Biochemist: The target is a flowering-plant glucuronoxylan 4-O-methyltransferase: MTSAELSLTTTVLRNCSPQCNLLVFGLSHETLLWWALNHPGRTVFLDENEYLISKFEQNFTGFEGYDVQFTTKVSQSEEMIRYAREHRGDECRPVQNLLFSECQLAINDLPNHLYNIDWDVILIDGPRGYSPETPGRMAAIFSAAVMGRTKRRGERKGKETHVLVHEFGREVERVYSEEFLCRENLVEVRDQLAHFVVAPSPTSAEEHGNFEFCTGGDNHHIRNSREN

The starting minibinder has 79 residues: ILSEILQWLVDQKNWEGVKGFMDYMMIFLKNPGDREEGKEVATVIEENQGLLESVFDDLSPEEQDVFRRLVKQVKKFRQ

Modelled complex:
Amino acid sequence: MTSAELSLTTTVLRNCSPQCNLLVFGLSHETLLWWALNHPGRTVFLDENEYLISKFEQNFTGFEGYDVQFTTKVSQSEEMIRYAREHRGDECRPVQNLLFSECQLAINDLPNHLYNIDWDVILIDGPRGYSPETPGRMAAIFSAAVMGRTKRRGERKGKETHVLVHEFGREVERVYSEEFLCRENLVEVRDQLAHFVVAPSPTSAEEHGNFEFCTGGDNHHIRNSREN
Amino acid sequence: ILSEILQWLVDQKNWEGVKGFMDYMMIFLKNPGDREEGKEVATVIEENQGLLESVFDDLSPEEQDVFRRLVKQVKKFRQ
């Protein structure tokens, strides 16, 4: 990350301190920095490399990481976005428990207890997504968008989720962030790091059958809990 | 930005965070492929060594040991 990107991430974490639930997609040179900055908050890292996860856990007491398998390649990005758009009203709906999701973009194979955490900050810095034949960030972005909208109404009630997408200049990251995190939720971009703020969906949105991620330009209706 | 992060961790008395920050900086000083980042990190440590010394007694023995190794590694890097 550049200095500007580090500054943005640091500001988000400082403002969330001290009881911040942080989810990070990807291990990086900054892994220990994010873990340190969020202390004593809970930080969980997700990466494809089970060996690296195990090494961090062995070398750093209290480090929490899990391996995840990203099943969608960068080359499938157009196919997967069309699929998700077609299934917005059913399996790829914005409000659902990801653990039980049938959406092909849903990350549903994590340890069950992770799906009970209300994440305050989600940093998307993995998988690498460098070439068409390698995994892309499509599932991570979709899953973060659903997690932010699906927050439980407990102690985190009404709290927004900060989603940070690195490599935002890449087409996949831009297109998927605009589709699932939405332009109206974009707060700032510094270099290649985009900052989105996602509010939990109002209960009334579910009762009225509203399965849209975004309040798009063709729709002049304001959908929030106050209207109902 | 790194100096501001360190100052904030110290101001919060987040000593485990200070240790993690020092561990993060050590990566760049030990990796020959990160020479430009290593120069920046070495400068940050040198500029903030007085701050870390002023709170040394508040650090745990393990945290103190990381600080000593970090200072030694900066000297080795500059040679």
């Amino acid at each position: 990350m550049t200095s500007a990107e580090l500054s943005l991430t640091t500001t988000v974490l400082r403002n969330c301190s001290p009881q911040c639930n942080l989810l990070v997609f990807g291990l990086s040179h900054e892994t220990l920095l994010w873990w340190a900055l969020n202390h004593p908050g809970r930080t969980v890292f997700l990466d494809e490399n089970e060996y690296l996860i195990s090494k961090f856990e062995q070398n750093f007491t209290g480090f929490e990481g899990y391996d995840v398998q990203f099943t969608t390649k960068v080359s499938q990005s157009e196919e997967m976005i069309r699929y998700a758009r077609e299934h917005r009203g059913d399996e790829c709906r914005p409000v659902q428990n990801l653990l039980f999701s049938e959406c092909q973009l849903a990350i549903n194979d994590l340890p069950n207890h992770l799906y009970n955490i209300d994440w305050d900050v989600i940093l998307i810095d993995g998988p690498r997504g460098y070439s068409p034949e390698t995994p892309g960030r499509m599932a991570a972005i979709f899953s973060a968008a659903v997690m932010g909208r699906t927050k439980r109404r407990g102690e985190r009630k009404g709290k927004e989720t900060h989603v940070l997408v690195h490599e935002f200049g890449r087409e996949v990251e831009r297109v998927y962030s605009e589709e699932f995190l939405c332009r109206e939720n974009l707060v700032e971009v510094r270099d290649q790091l985009a900052h989105f703020v996602v509010a939990p969906s109002p209960t009334s949105a579910e009762e009225h059958g509203n399965f849209e991620f975004c309040t798009g330009g063709d729709n002049h209706h304001i959908r929030n809990s106050r209207e109902n | 930005i790194l100096s501001e992060i360190l100052q904030w961790l110290v101001d919060q008395k987040n000593w485990e965070g200070v240790k993690g920050f020092m561990d993060y900086m050590m990566i760049f000083l030990k990796n020959p492929g990160d020479r430009e980042e290593g120069k920046e990190v070495a400068t940050v440590i040198e500029e903030n060594q007085g701050l870390l010394e002023s709170v040394f007694d508040d650090l745990s023995p393990e945290e103190q040991d990381v600080f000593r190794r970090l200072v030694k590694q900066v000297k080795k890097f500059r040679q």

Where do they meet?

Structural biologist: Every structure and effect here is a prediction, with no binding measurements behind it. The site is mostly helical. Binder Ile1, Ile5 and Trp8 lie along target Leu6, Thr10, Arg14 and Leu37. Binder Phe21 and Tyr24 meet the patch around target Leu33, while binder Asn14 and Glu16 hydrogen-bond to His39 in a target loop.

Biochemist: What does Asp34Leu + Ile45Phe do to the binder?

Structural biologist: Asp34, in a loop, grazes target His29; Ile45, in helix 3, has no lasting target contact. The modelled interface improves, making this the current lead. Leu34 rests against His29, and binder Ile27 gains target Leu32. Leucine may cover the histidine ring better than aspartate, though either swap could be responsible.

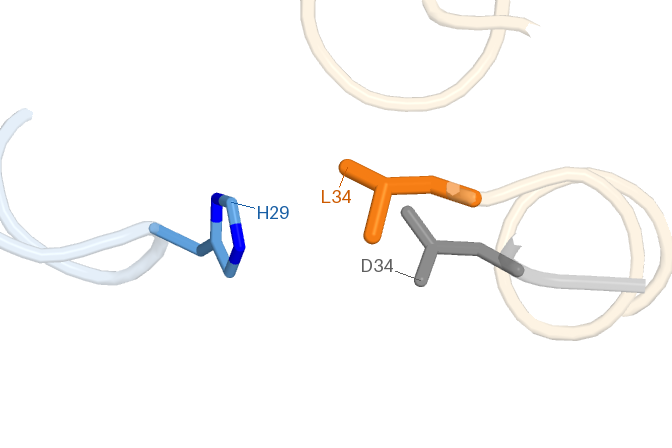
Asp34Leu beside target His29, with the old side chain gray, the new one orange and target residues blue. The close-ups each come from a single predicted structure, whose polar contacts are dashed; the discussion ignores those that don't recur across predictions.

Biochemist: How about Ile1Leu + Tyr24Thr?

Structural biologist: In the current lead, terminal Ile1 touches target Leu6 and Ser7, and Tyr24, in helix 2, covers target Leu32 and Leu33. This candidate is predicted to bind far worse, and cannot be placed reliably. Threonine may be too small to cover those leucines, but the swaps' effects are inseparable.

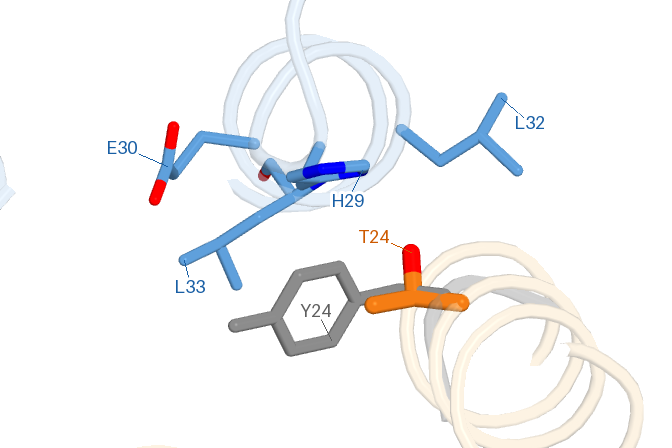
Tyr24Thr overlaid on the lead's pose, near target His29, Glu30, Leu32 and Leu33.

Biochemist: And Gly20Gln + Asp23Glu?

Structural biologist: Both sit in helix 2, Gly20 skimming target Leu32 and Ala36, Asp23 touching target Phe60. Predicted affinity is essentially unchanged, so the lead stays. Gln20 meets target Trp35 and Ala36, hydrogen-bonding to the latter's backbone, and Glu23 keeps Phe60. The new bond may only repay the cost of stripping water from glutamine.

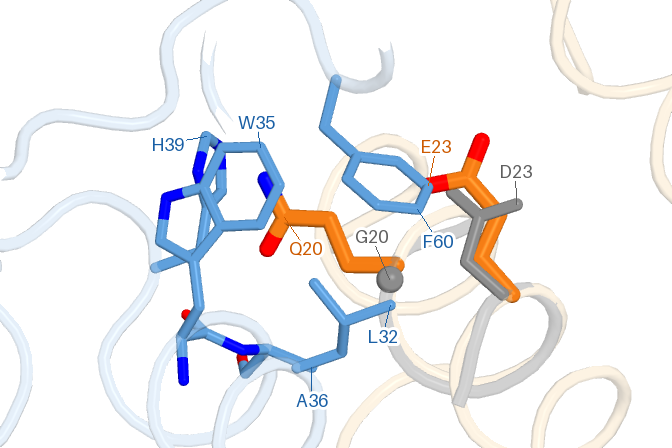
Gly20Gln + Asp23Glu with target Leu32, Trp35, Ala36 and Phe60.

Biochemist: What happens with Phe21Tyr + Tyr24Arg?

Structural biologist: Both original rings lean from helix 2 onto target Leu33, with Tyr24 also on Leu32. Predicted affinity falls sharply, and no dependable complex emerges. An added hydroxyl and a charge probably suit this greasy patch poorly, though either might dominate.

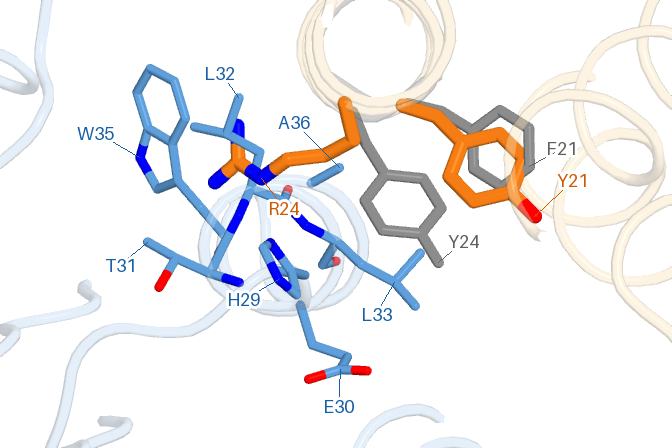
Phe21Tyr + Tyr24Arg superimposed on the lead's pose, around target Leu32 and Leu33.

Biochemist: What about Gly17Tyr alone?

Structural biologist: Gly17, in helix 2, lies just within reach of target Ala36 and His39. The candidate comes out far behind in the prediction, its position uncertain. Having no side chain, glycine likely permits a close approach that a bulky ring obstructs.

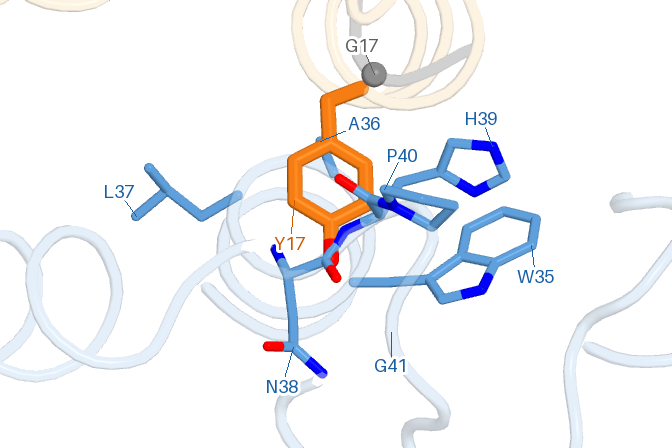
Gly17Tyr overlaid on the lead's pose, beside target Ala36, Leu37 and His39.

Biochemist: How does Ile1Gln + Tyr24Phe fare?

Structural biologist: Ile1 sits against target Leu6 and Ser7, Tyr24 against target Leu32 and Leu33. The pair is expected to reduce affinity greatly, and gives no trustworthy arrangement. The cause could be a polar residue at position 1, the missing tyrosine hydroxyl, or both.

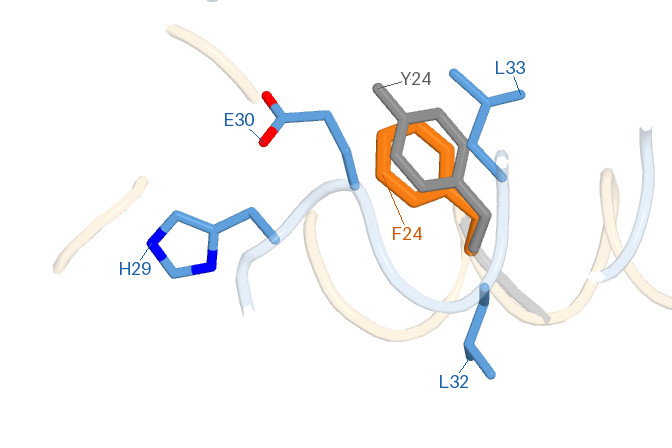
Tyr24Phe placed on the lead's pose, with target His29, Glu30, Leu32 and Leu33.

Biochemist: And Ile5Thr?

Structural biologist: Ile5, in helix 1, nestles against target Thr10 and Leu33. The modelled interface deteriorates. Thr5 only brushes those residues and target Leu37. Threonine keeps the branched shape but is shorter and more polar, so it probably underfills this hydrophobic spot.

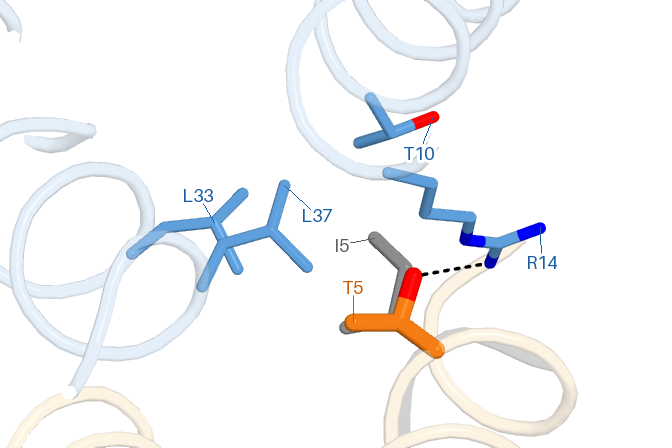
Ile5Thr among target Thr10, Arg14, Leu33 and Leu37.

Biochemist: What does Phe21Val do?

Structural biologist: It removes the ring lying on target Leu33. Predicted affinity falls steeply, and the binder finds no reliable placement. Valine is hydrophobic too, but presumably lacks the reach, and it is less comfortable in a helix.

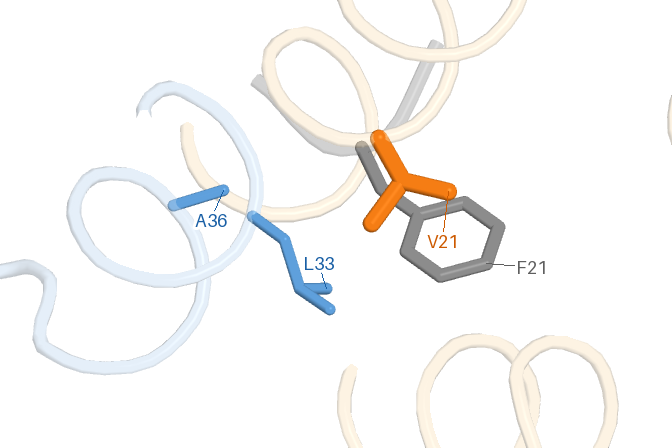
Phe21Val beside target Leu33 and Ala36.

Biochemist: What about Arg35Phe?

Structural biologist: Arg35, in helix 3, makes no sustained contact with the target. The candidate is predicted to bind much worse, with no convincing bound arrangement. Contacts don't explain this; an effect on the binder's own fold is possible.

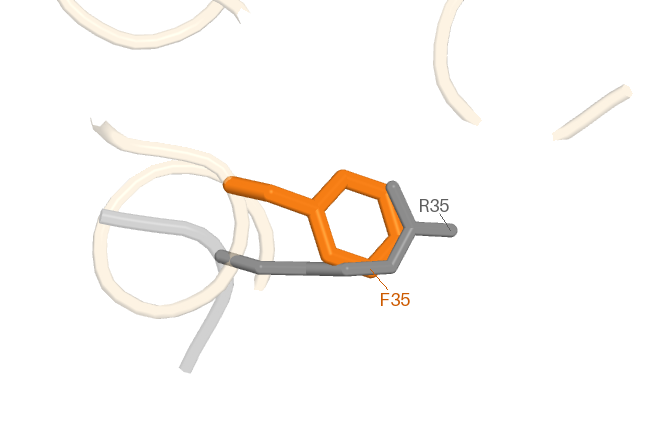
Arg35Phe, with no target residue near enough to draw.

Biochemist: And Leu34Ala?

Structural biologist: Leu34 is the loop residue resting on target His29. This candidate comes out behind in the prediction. Ala34 no longer holds that contact, suggesting that leucine's longer nonpolar side chain contributes by reaching the ring.

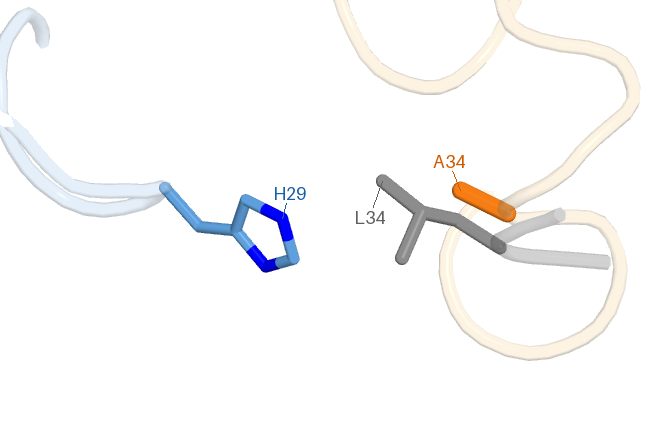
Leu34Ala next to target His29.

Biochemist: How does Lys72Glu fare?

Structural biologist: Lys72, in helix 4, has no regular partner on the target. Predicted affinity rises substantially, and this becomes the current lead. Glu72 has no partner there either, although binder Leu9 now meets target Ala36. The charge reversal may act indirectly, but the contacts don't show how.

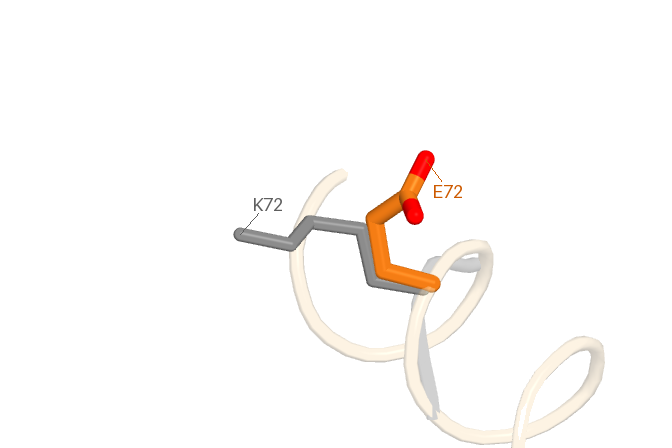
Lys72Glu, with no target residue within drawing range.

Biochemist: What happens with Ile1His?

Structural biologist: In this lead, Ile1 touches target Leu6, Ser7 and Thr10. The swap is expected to reduce affinity severely, leaving the binder's position unresolved. A flat, polar ring probably fits this helical surface less well than a branched hydrocarbon.

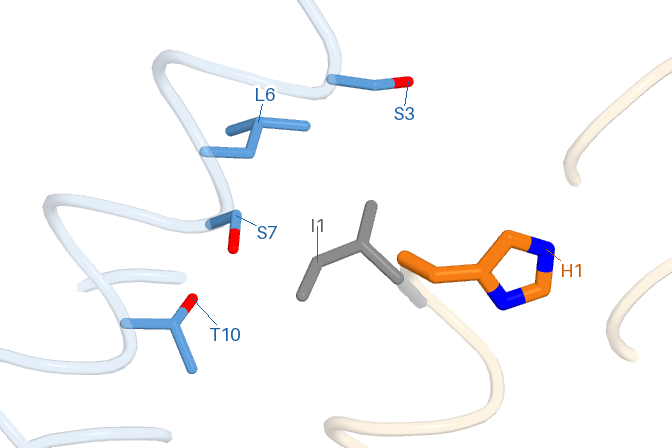
Ile1His overlaid on the lead's pose, by target Ser3, Leu6, Ser7 and Thr10.

Biochemist: And Asn14Ile + Tyr24Trp?

Structural biologist: Loop residue Asn14 touches target His39 and hydrogen-bonds to its backbone; Tyr24 covers target His29, Leu32 and Leu33. The modelled interface deteriorates markedly. Ile14 still touches His39 but loses the bond, while Trp24 keeps both leucines and bonds to His29's backbone. Binder Ile1, Ile5 and Leu9 lose target Thr10, Leu37 and Ala36, respectively. Perhaps the lost anchor or the larger ring shifts helix 1.

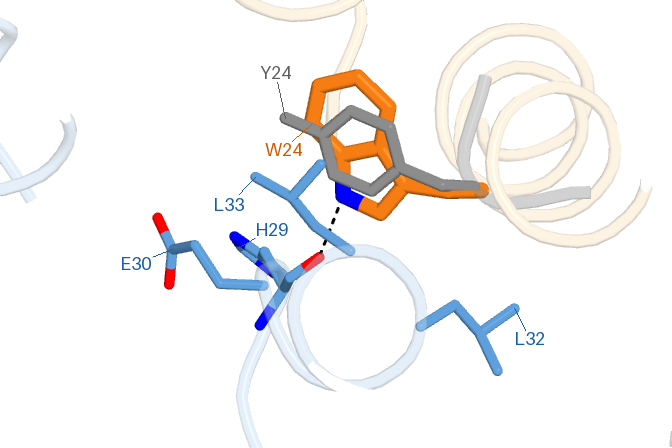
Tyr24Trp with target His29, Glu30, Leu32 and Leu33.

Biochemist: What about Phe28Val + Glu63Gly?

Structural biologist: Phe28, in helix 2, leans on target His29; Glu63, in helix 4, lacks a consistent target contact. The candidate is predicted to bind better and becomes the current lead. Val28 retains His29, Gly63 stays off the interface, and binder Glu16 loses its hydrogen bond to target His39. These contacts don't account for the gain, and neither swap can take sole credit.

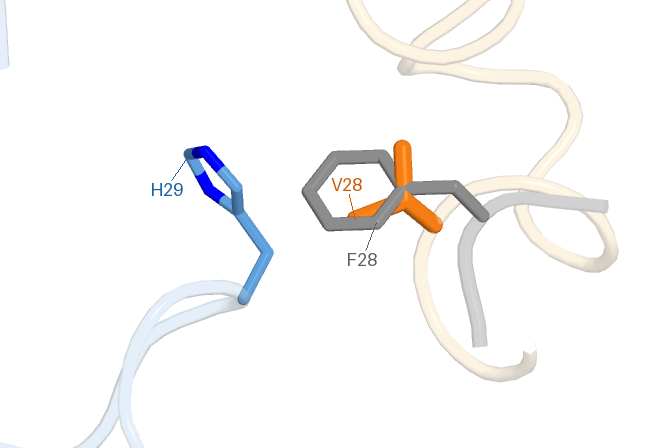
Phe28Val beside target His29.

Biochemist: How does Leu9Ser + Gly17Val do?

Structural biologist: Leu9, in helix 1, rests on target Ala36, while Gly17 grazes target Ala36 and His39. Predicted affinity falls a long way, with no credible docking. Serine may give up hydrophobic contact, and valine may crowd position 17, as suspected for tyrosine.

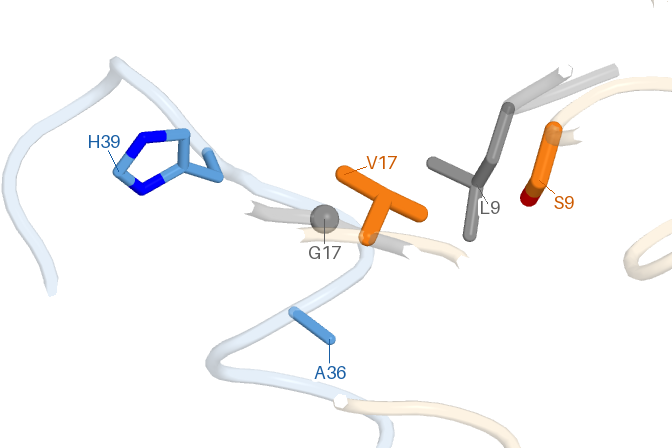
Leu9Ser + Gly17Val near target Ala36 and His39.

Biochemist: And Ile1Met + Leu9Phe?

Structural biologist: Ile1 contacts target Leu6 and Ser7, and Leu9 target Ala36. This pair comes out far behind in the prediction. Met1 trades Leu6 for target Thr10, and Phe9 adds target Leu37. However, binder Leu2 and Ile5 lose target Leu33, and binder Trp8 loses target Ser17. Both swaps stay hydrophobic, so altered shape may be unseating helix 1.

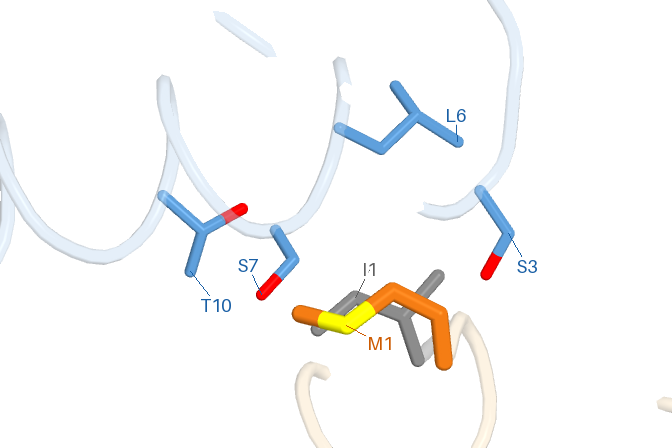
Ile1Met with target Ser3, Leu6, Ser7 and Thr10.

Biochemist: What does Asp23Asn + Val66Leu do?

Structural biologist: Asp23 touches target Phe60; Val66, in helix 4, has no stable target contact. The candidate is predicted to bind worse. Asn23 keeps Phe60 and Leu66 gains no partner, while binder Leu9 and Val28 lose target Ala36 and His29, respectively. The lost charge or changed internal packing might reposition the helices.

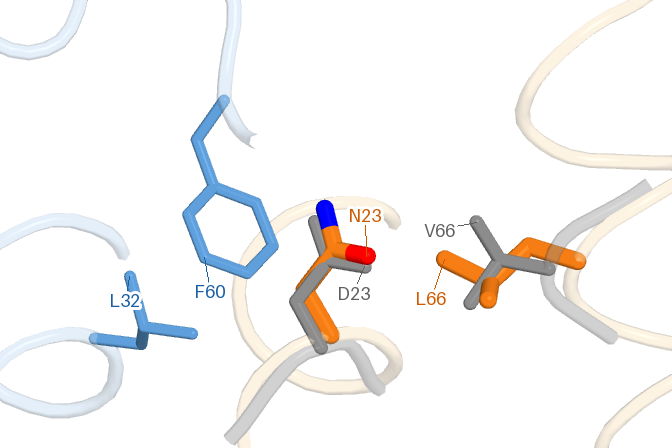
Asp23Asn + Val66Leu with target Leu32 and Phe60.

Biochemist: Which design ranks highest overall?

Structural biologist: The one carrying Phe28Val + Asp34Leu + Ile45Phe + Glu63Gly + Lys72Glu, which is predicted to bind far better than the start: ILSEILQWLVDQKNWEGVKGFMDYMMIVLKNPGLREEGKEVATVFEENQGLLESVFDDLSPEGQDVFRRLVEQVKKFRQ

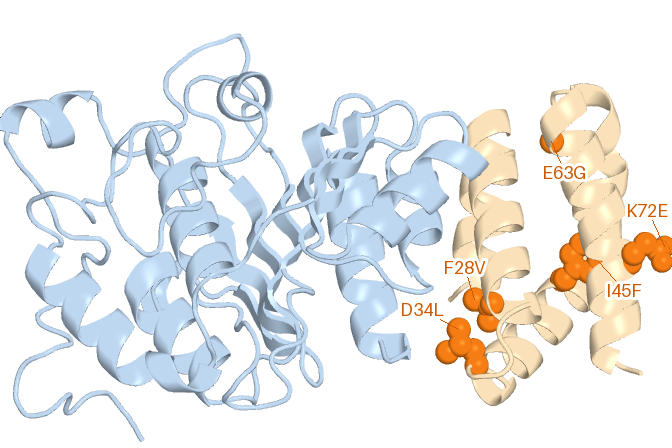
The whole final complex, target pale blue and binder pale orange, with side chains that differ from the start as orange spheres.

Biochemist: So what does this target want from a binder?

Structural biologist: The predictions favor closely fitted hydrophobic side chains: binder Ile1 on target Leu6 and Ser7, Ile5 on target Thr10, Leu33 and Leu37, Phe21 on target Leu33, and Leu34 on target His29. They also favor tiny Gly17 opposite target Ala36 and His39. Single swaps support each choice.

Binder Leu9, aromatic Tyr24 and hydrogen-bonding Asn14 look worth keeping, though their evidence comes only from paired swaps. Binder Leu2, Trp8 and Ile27 extend the modelled packing but are never varied. Away from the interface, the predictions prefer glutamate to lysine at binder position 72 and arginine to phenylalanine at 35.

They argue against bulk at position 17, smaller side chains at 5, 21 and 34, and polar replacements at 1 and 5. An added contact or hydrogen bond is not by itself expected to enhance affinity, especially when packing elsewhere is lost.